Substitutions in a nanobody against a bacterial YbjN domain

The target was a bacterial YbjN domain-containing protein, or possibly one domain of it. The site lay mostly on its β-strands, with a few loop residues and a small contribution from a helix.

Target sequence: MNPALKAVRDYLESKGIKFEETAPNTIWFSLLVPTPETQGMPNRVVSCSIRIPQAIIQTLNFTVAVMAVELTDELFEHITSFFMRYQSTELKVGRIVVQPDGSILYHYCQFLGSGGNVDRFSVAAMITTAIIEISSIYKAKDDALRVLPKPTVSHFGLA

Starting nanobody (VHH), 121 residues: DVQLQESGGGSVQAGGSLTLSCTASGLIFGNYRMGWYRQAPGKERELIATITYEGDTRYKDSVQGRFIITRDNTGDNTKSTVTLQMNRLKPEDTAVYYCNTYNPLEQKDTWGQGTRVTVSS

The predicted pose of the binder on its target:
Amino acid sequence: MNPALKAVRDYLESKGIKFEETAPNTIWFSLLVPTPETQGMPNRVVSCSIRIPQAIIQTLNFTVAVMAVELTDELFEHITSFFMRYQSTELKVGRIVVQPDGSILYHYCQFLGSGGNVDRFSVAAMITTAIIEISSIYKAKDDALRVLPKPTVSHFGLA
Amino acid sequence: DVQLQESGGGSVQAGGSLTLSCTASGLIFGNYRMGWYRQAPGKERELIATITYEGDTRYKDSVQGRFIITRDNTGDNTKSTVTLQMNRLKPEDTAVYYCNTYNPLEQKDTWGQGTRVTVSS
């Protein structure tokens, strides 16, 4: 086990968060993300991975599946532009990734320390900050949908 | 790890209806898109309907208006049930139907074992 992944596992265990390790370099888990009261929605459970890709320079990669929308090409362009502008002012740590298949992800990456380590405070800060930032992405989704044109043509564009 | 369980296949006369069901479960199932594919003998597996966690749907043109996909999720994201109501079935709809989930974190699909649908004239 990479020491950084051990630190992640130890953190998740300390918080009572269940996880799966399907490969030695990946940890799968879920987070509870509070929604703002103004949204009128219950808390959301989101799927997460923390992974160390095989590469010359090793990094800890934290990715969250935030939501999905069915996109036309026009709607994809508008949603992508909205979130590009949104994240430049509203996210401090992570970034939003809008994929052509309509998946909207949150991603954070950091370099590993000496000996492939990450300290326990950095893991806690990463996850805590992500919960805050993802909560704000849910609010921004409503704004993004409000300003977008209605689709005029449906596409079966998952591939 | 996600587990998929399909049911509801069988034989029916043309013009008839069938309902397929798929239950997806797993510790970290999440907000994954689900769908139905089908594969006729000697043909490639084709996507026929998808549904997001939020309930947004899309259909292949050949089934639009005849097939209805719906989804019911548990609040803890550990279980979802997806239903495909197939109406006005045609012999061309004869295939093995596969339930699917898509993991966007790895860009990977997971498949059920399939359920056979046979539509006779």

All structures and binding outcomes here were computed, and none was measured. Residues are numbered sequentially along each chain, without an antibody numbering scheme. Each mutant was made from the current lead, the best design up to that point.

The first substitution was Y32F in CDR1, where the binder's tyrosine rested against target Ser47. Compared with the starting design, the mutant was predicted to be the stronger binder, and it became the current lead. Phe32 kept that contact and also reached target Ala65, while binder Pro104 picked up target Ser103. Removing the hydroxyl probably let the ring settle more closely against the small serine and alanine side chains.

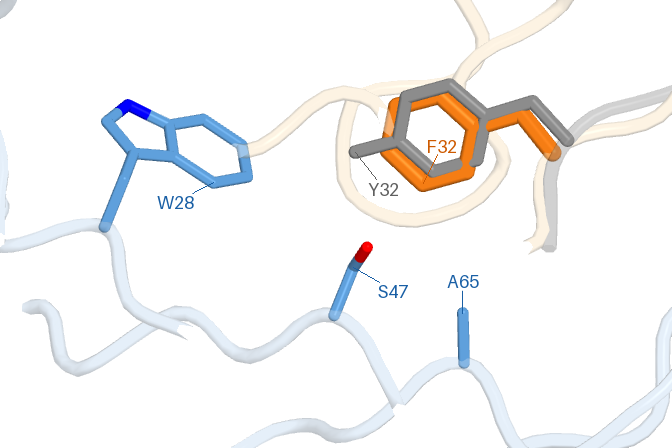
Y32F, with the old side chain in gray, the new one in orange, and target Trp28, Ser47 and Ala65 in blue. Dashes in these pictures mark polar contacts in a single prediction; the text goes by what most predictions agree on, which may be fewer bonds.

In CDR3, Y102R replaced a tyrosine that lay against target Asp101 and hydrogen-bonded to it. Binding was predicted to be about the same, so the tyrosine stayed. Arg102 formed a salt bridge to the aspartate, apparently an even trade for the ring and its hydrogen bond.

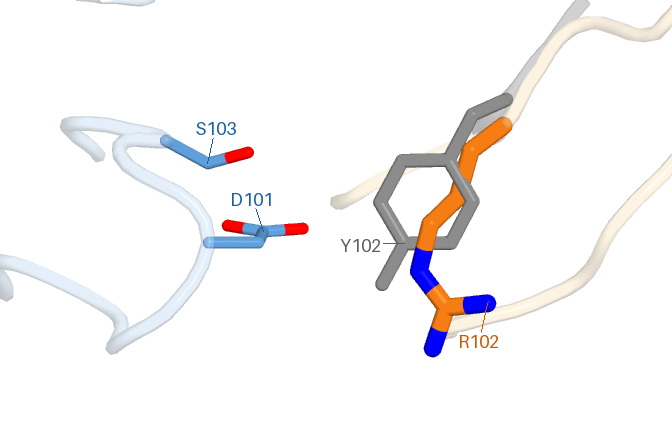
Y102R with target Asp101 and Ser103.

D56N neutralized a CDR2 aspartate that only grazed target Glu70 and Lys150. The substitution was expected to make little difference to binding and was not kept. Asn56 brushed target Ala68 and Glu70, and binder Pro104 lost its contact with target Ser103. Position 56 was probably too loosely engaged for its charge to matter.

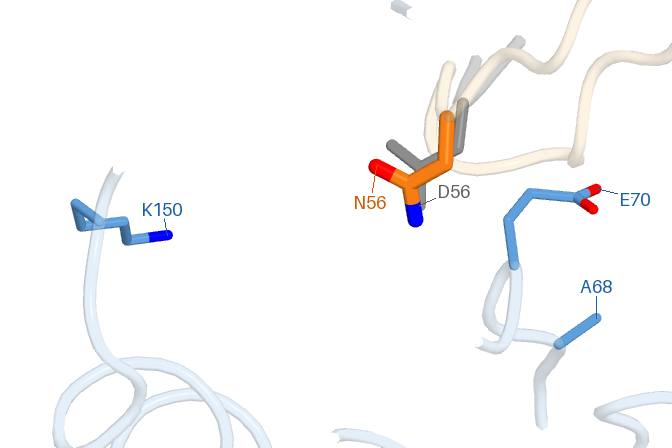
D56N with target Ala68, Glu70 and Lys150.

R58K shortened a CDR2 side chain that leaned on target Glu70 and Phe156. It hardly moved predicted binding, and the current lead stood. Lys58 kept only the contact with the glutamate, suggesting that the phenylalanine contributed little.

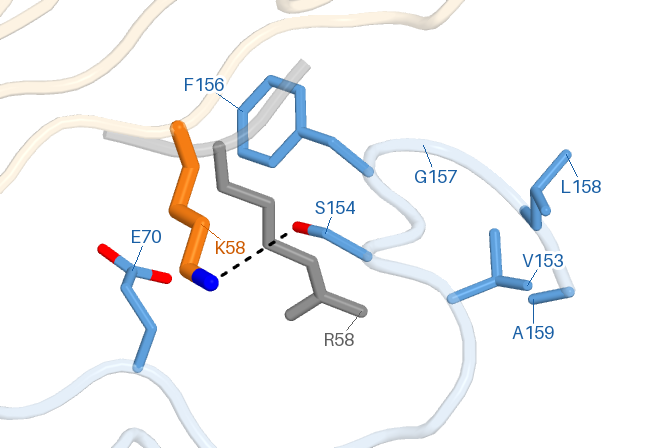
R58K with target Glu70, Phe156 and nearby C-terminal residues.

E54R reversed the charge of a CDR2 glutamate that formed a salt bridge with target Arg44. With it in place, the nanobody was predicted to bind more weakly, so Glu54 was retained. Arg54 sat close to the target arginine, and exchanging attraction for repulsion likely outweighed a new contact between binder Gln107 and target Gln99.

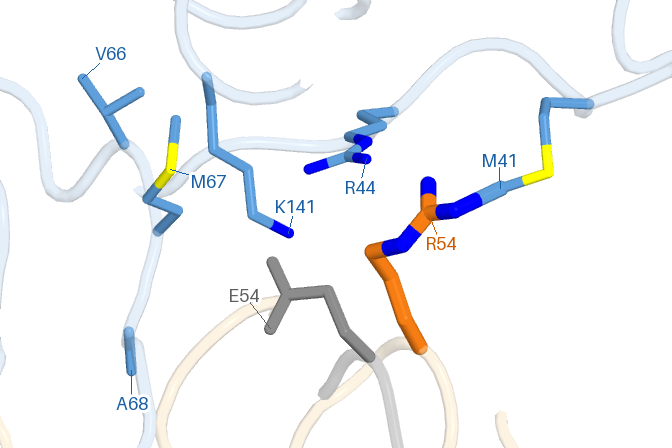
E54R with target residues including Met41, Arg44 and Lys141.

T57M changed a CDR2 threonine that had no consistent contact with the target. This mutant roughly matched the current lead in predicted binding and was set aside. The longer methionine found no steady partner either, and binder Pro104 again slipped off target Ser103 at no evident cost.

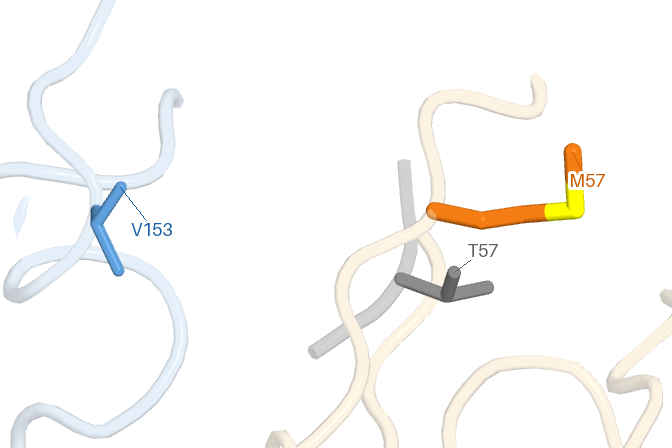
T57M with target Val153.

F32T removed the CDR1 ring that lay over target Ser47 and Ala65. Against the current lead, the mutant was computed to be the weaker binder, and Phe32 stayed. Thr32 made no lasting contact, and binder Ile28 lost its backbone hydrogen bond to target Ser47. Threonine was probably too short to cover the surface that either aromatic residue had reached.

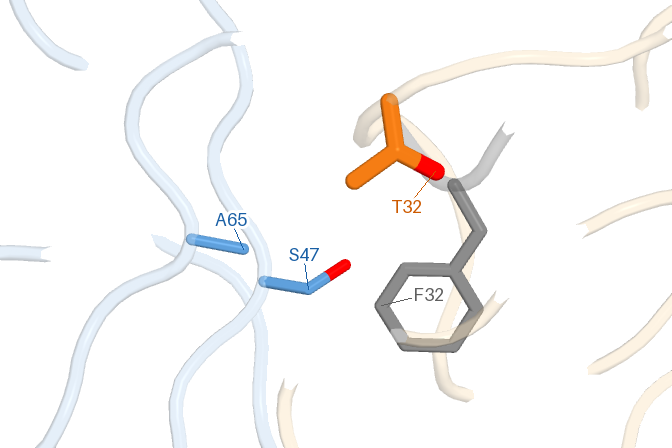
F32T with target Ser47 and Ala65.

Next door, N31F replaced an asparagine that hydrogen-bonded to the backbone of target Ser47 and Ala65 and to the serine's side chain, while also pressing against the alanine. It was predicted to weaken binding greatly and was discarded. The mutant could not be placed reliably on the target, so its contacts were unknown. A phenyl ring cannot make the amide's hydrogen bonds, and it may also have been too bulky to fit so near the target backbone.

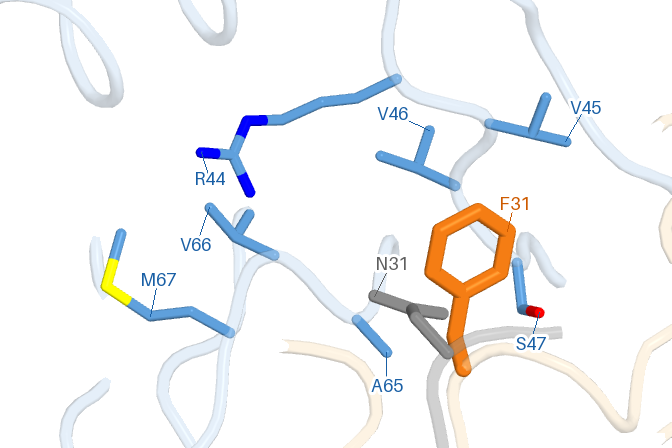
N31F with target Arg44 to Ser47 and Ala65 to Met67.

T57A trimmed the CDR2 threonine that lacked a steady target partner. Binding was expected to be essentially no different, and the substitution was not adopted. Ala57 likewise stayed clear of the target, although binder Tyr102 lost its packing against target Asp101. Together with the methionine result, this suggested that size mattered little at position 57.

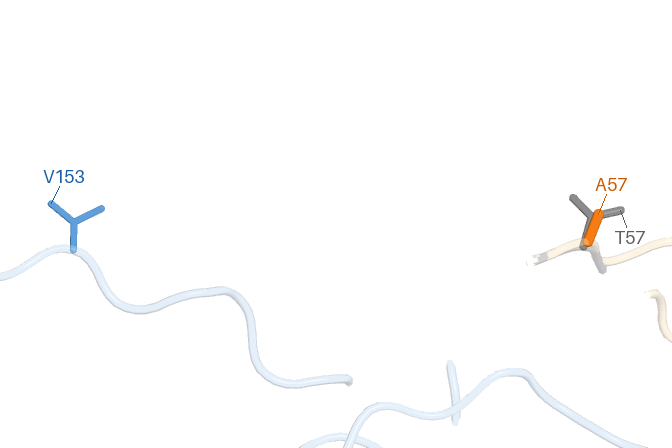
T57A with target Val153.

N103H put a ring in place of a CDR3 asparagine that just skimmed target Trp28. It impaired predicted binding and was dropped. His103 did pack against the tryptophan, but binder Asn31 lost its hydrogen bond to the side chain of target Ser47, binder Tyr102 lost its bond to target Asp101, and binder Pro104 left target Ser103. Making room for the ring probably shifted the neighboring contacts.

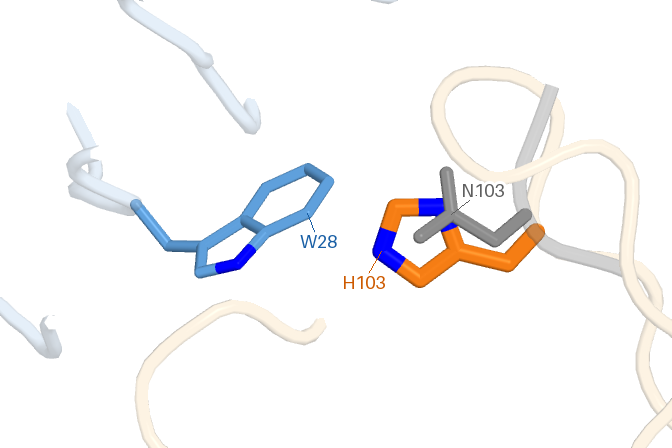
N103H with target Trp28.

P104G removed the CDR3 proline that sat against target Ser103 and Leu105. With glycine there, the modelled nanobody bound far worse, so the proline stayed. Gly104 made only glancing contact with those residues and target Gln99, and a new salt bridge from binder Glu54 to target Lys141 did not compensate. Proline likely supplied both a compact packing surface and a backbone constraint that shaped the loop.

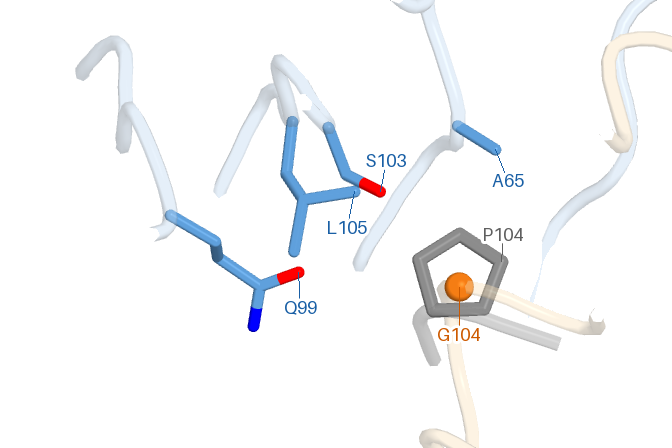
P104G with target Ala65, Gln99, Ser103 and Leu105.

P104L exchanged the same proline, seated on target Ser103 and Leu105, for a larger hydrophobic residue. The mutant fell far below the current lead in predicted binding and was not kept. No dependable bound arrangement emerged, leaving no contacts to interpret, but hydrophobic bulk apparently could not stand in for the proline ring.

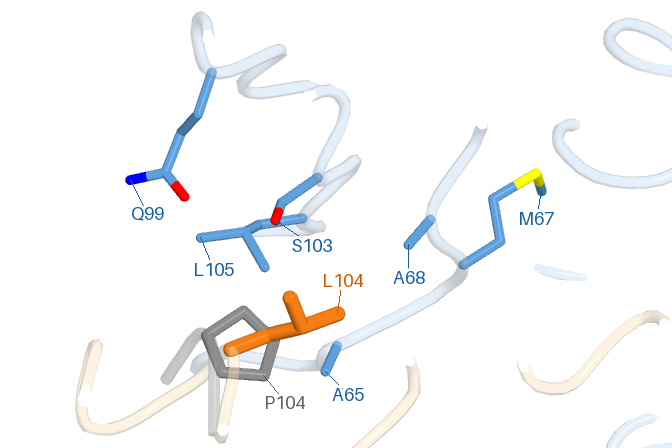
P104L with target residues including Ala65, Met67, Ser103 and Leu105.

L105I altered the binder's own Leu105, a CDR3 residue nestled among target Trp28, Ser47, Cys48, Thr63, Val64 and Ala65. The mutant was predicted to be a stronger binder than the current lead and took its place, carrying Y32F along. Ile105 kept all those partners except the serine, and binder Ile28 lost its backbone hydrogen bond to that same residue. The contacts therefore did not explain the gain, though β-branching may have improved the fit or stiffened the loop.

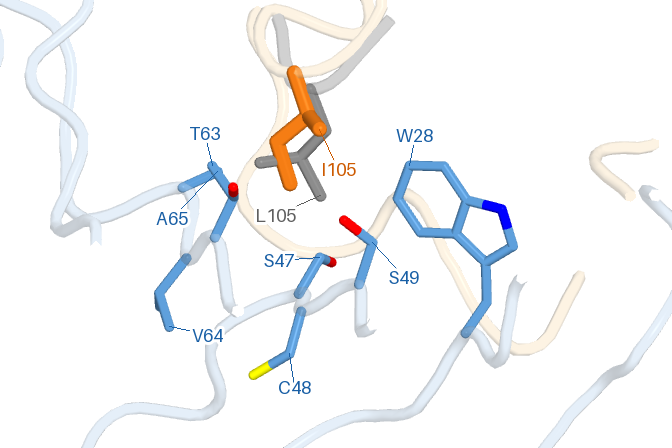
L105I with target Trp28, Ser47 to Ser49 and Thr63 to Ala65.

Y102R was then made in this new background, where the tyrosine still touched and hydrogen-bonded to target Asp101. It was predicted to leave binding about unchanged, and Tyr102 remained. This time Arg102 scarcely reached the aspartate, while binder Arg33 gained a salt bridge to it and a hydrogen bond to target Ser103. This polar patch seemed to accept several comparable arrangements.

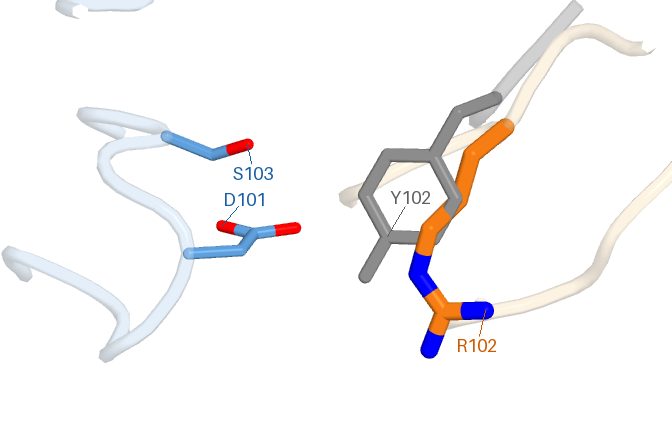
Y102R with target Asp101 and Ser103.

E54K put lysine in place of the CDR2 glutamate that lay against target Arg44 and paired with its charge. The substitution was expected to make binding much weaker and was rejected. Lys54 touched target Met41 but sat near the positive charges of target Arg44 and Lys141. Binder Tyr53 also lost hold of that arginine, and binder Arg33 lost a hydrogen bond to the backbone of target Val69. As with E54R, repulsion was the likely cause.

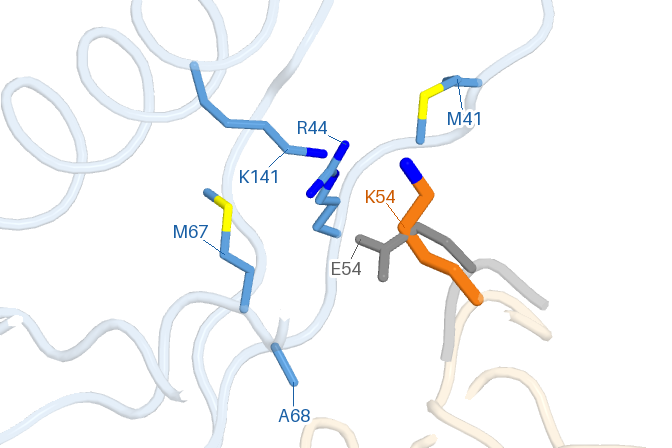
E54K with target residues including Met41, Arg44 and Lys141.

P104I replaced the CDR3 proline, which now contacted target Ala65, Ser103 and Leu105 and made a backbone hydrogen bond to target Gln99. It severely impaired predicted binding and was left behind. Binder Ile104 preserved the packing but not the hydrogen bond, and binder Asn31 and Arg33 lost bonds to the backbone of target Ala65 and Val69, respectively. Since glycine, leucine and isoleucine all fared poorly, proline's backbone geometry was probably what mattered.

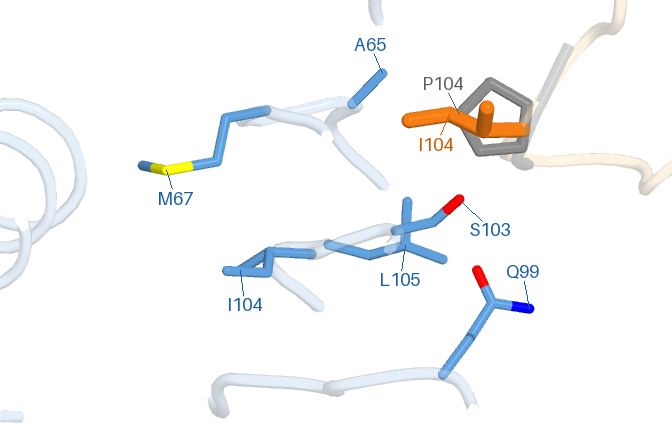
P104I with target residues including Ala65, Gln99, Ser103 and Leu105.

Y53F took the hydroxyl off a CDR2 tyrosine that rested on target Arg44. With phenylalanine in place, the nanobody was predicted to bind about as well, and the current lead stood. Phe53 kept the contact, suggesting that the ring was sufficient. Binder Ile28 regained its backbone hydrogen bond to target Ser47 without evident benefit.

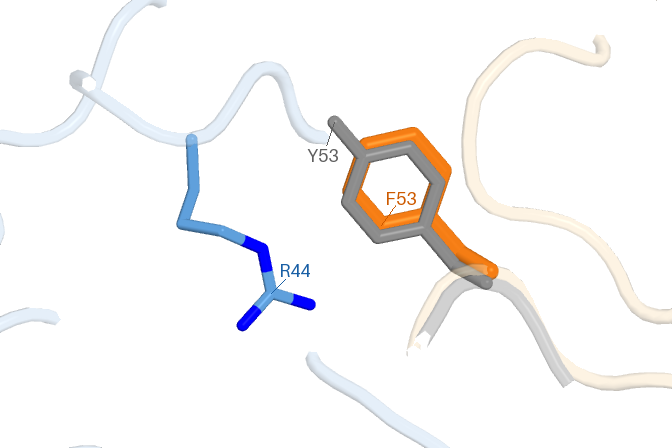
Y53F with target Arg44.

G30K added a long, charged side chain in CDR1, where glycine had only lightly touched target Ser47. This mutant outperformed the current lead in predicted binding and replaced it. Lys30 itself merely grazed target Val45 and Ser47, but binder Asn31 now packed against the valine and hydrogen-bonded to its backbone. The benefit may have been indirect, with the loss of a flexible glycine helping to position the asparagine.

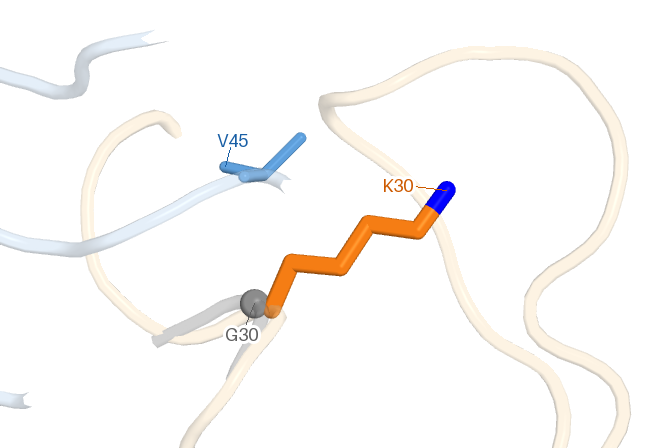
G30K with target Val45.

The best design overall carried G30K, Y32F and L105I. It was predicted to bind far better than the starting nanobody, and its interface was modelled with confidence.

Final sequence: DVQLQESGGGSVQAGGSLTLSCTASGLIFKNFRMGWYRQAPGKERELIATITYEGDTRYKDSVQGRFIITRDNTGDNTKSTVTLQMNRLKPEDTAVYYCNTYNPIEQKDTWGQGTRVTVSS

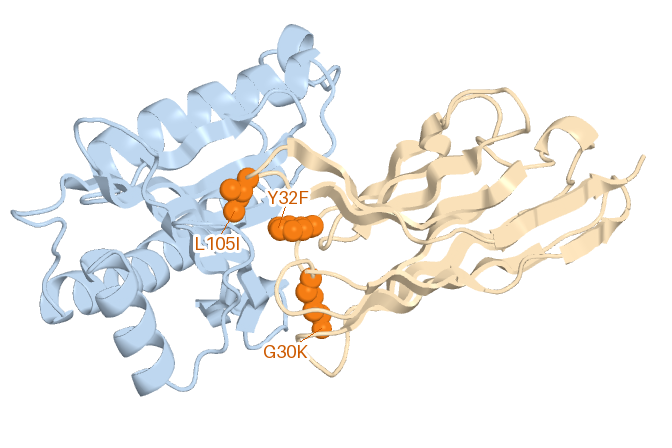
The final complex, with the target in pale blue, the binder in pale orange, and the side chains from G30K, Y32F and L105I as orange spheres.

Taken together, the predictions favored a binder that met the strands around target Ser47 and Ala65 with both hydrogen bonds and close packing. On the binder, that meant Asn31 to bond to the target backbone, an aromatic ring at 32 with phenylalanine preferred, Pro104 to hold the shape of CDR3, and isoleucine over leucine at 105 beside target Trp28. Lysine was favored over glycine at 30, perhaps for its effect on the loop. In CDR2, the predictions favored acidic Glu54 facing target Arg44, with either tyrosine or phenylalanine at 53. Binder Arg33 paired with target Glu70 and Asp101, though it was never varied, and binder positions 56, 57, 58 and 102 tolerated what was tried. The changes to avoid, on these predictions, were a positive charge at 54, a bulky ring at 31 or 103, a short side chain at 32, and loss of the proline at 104.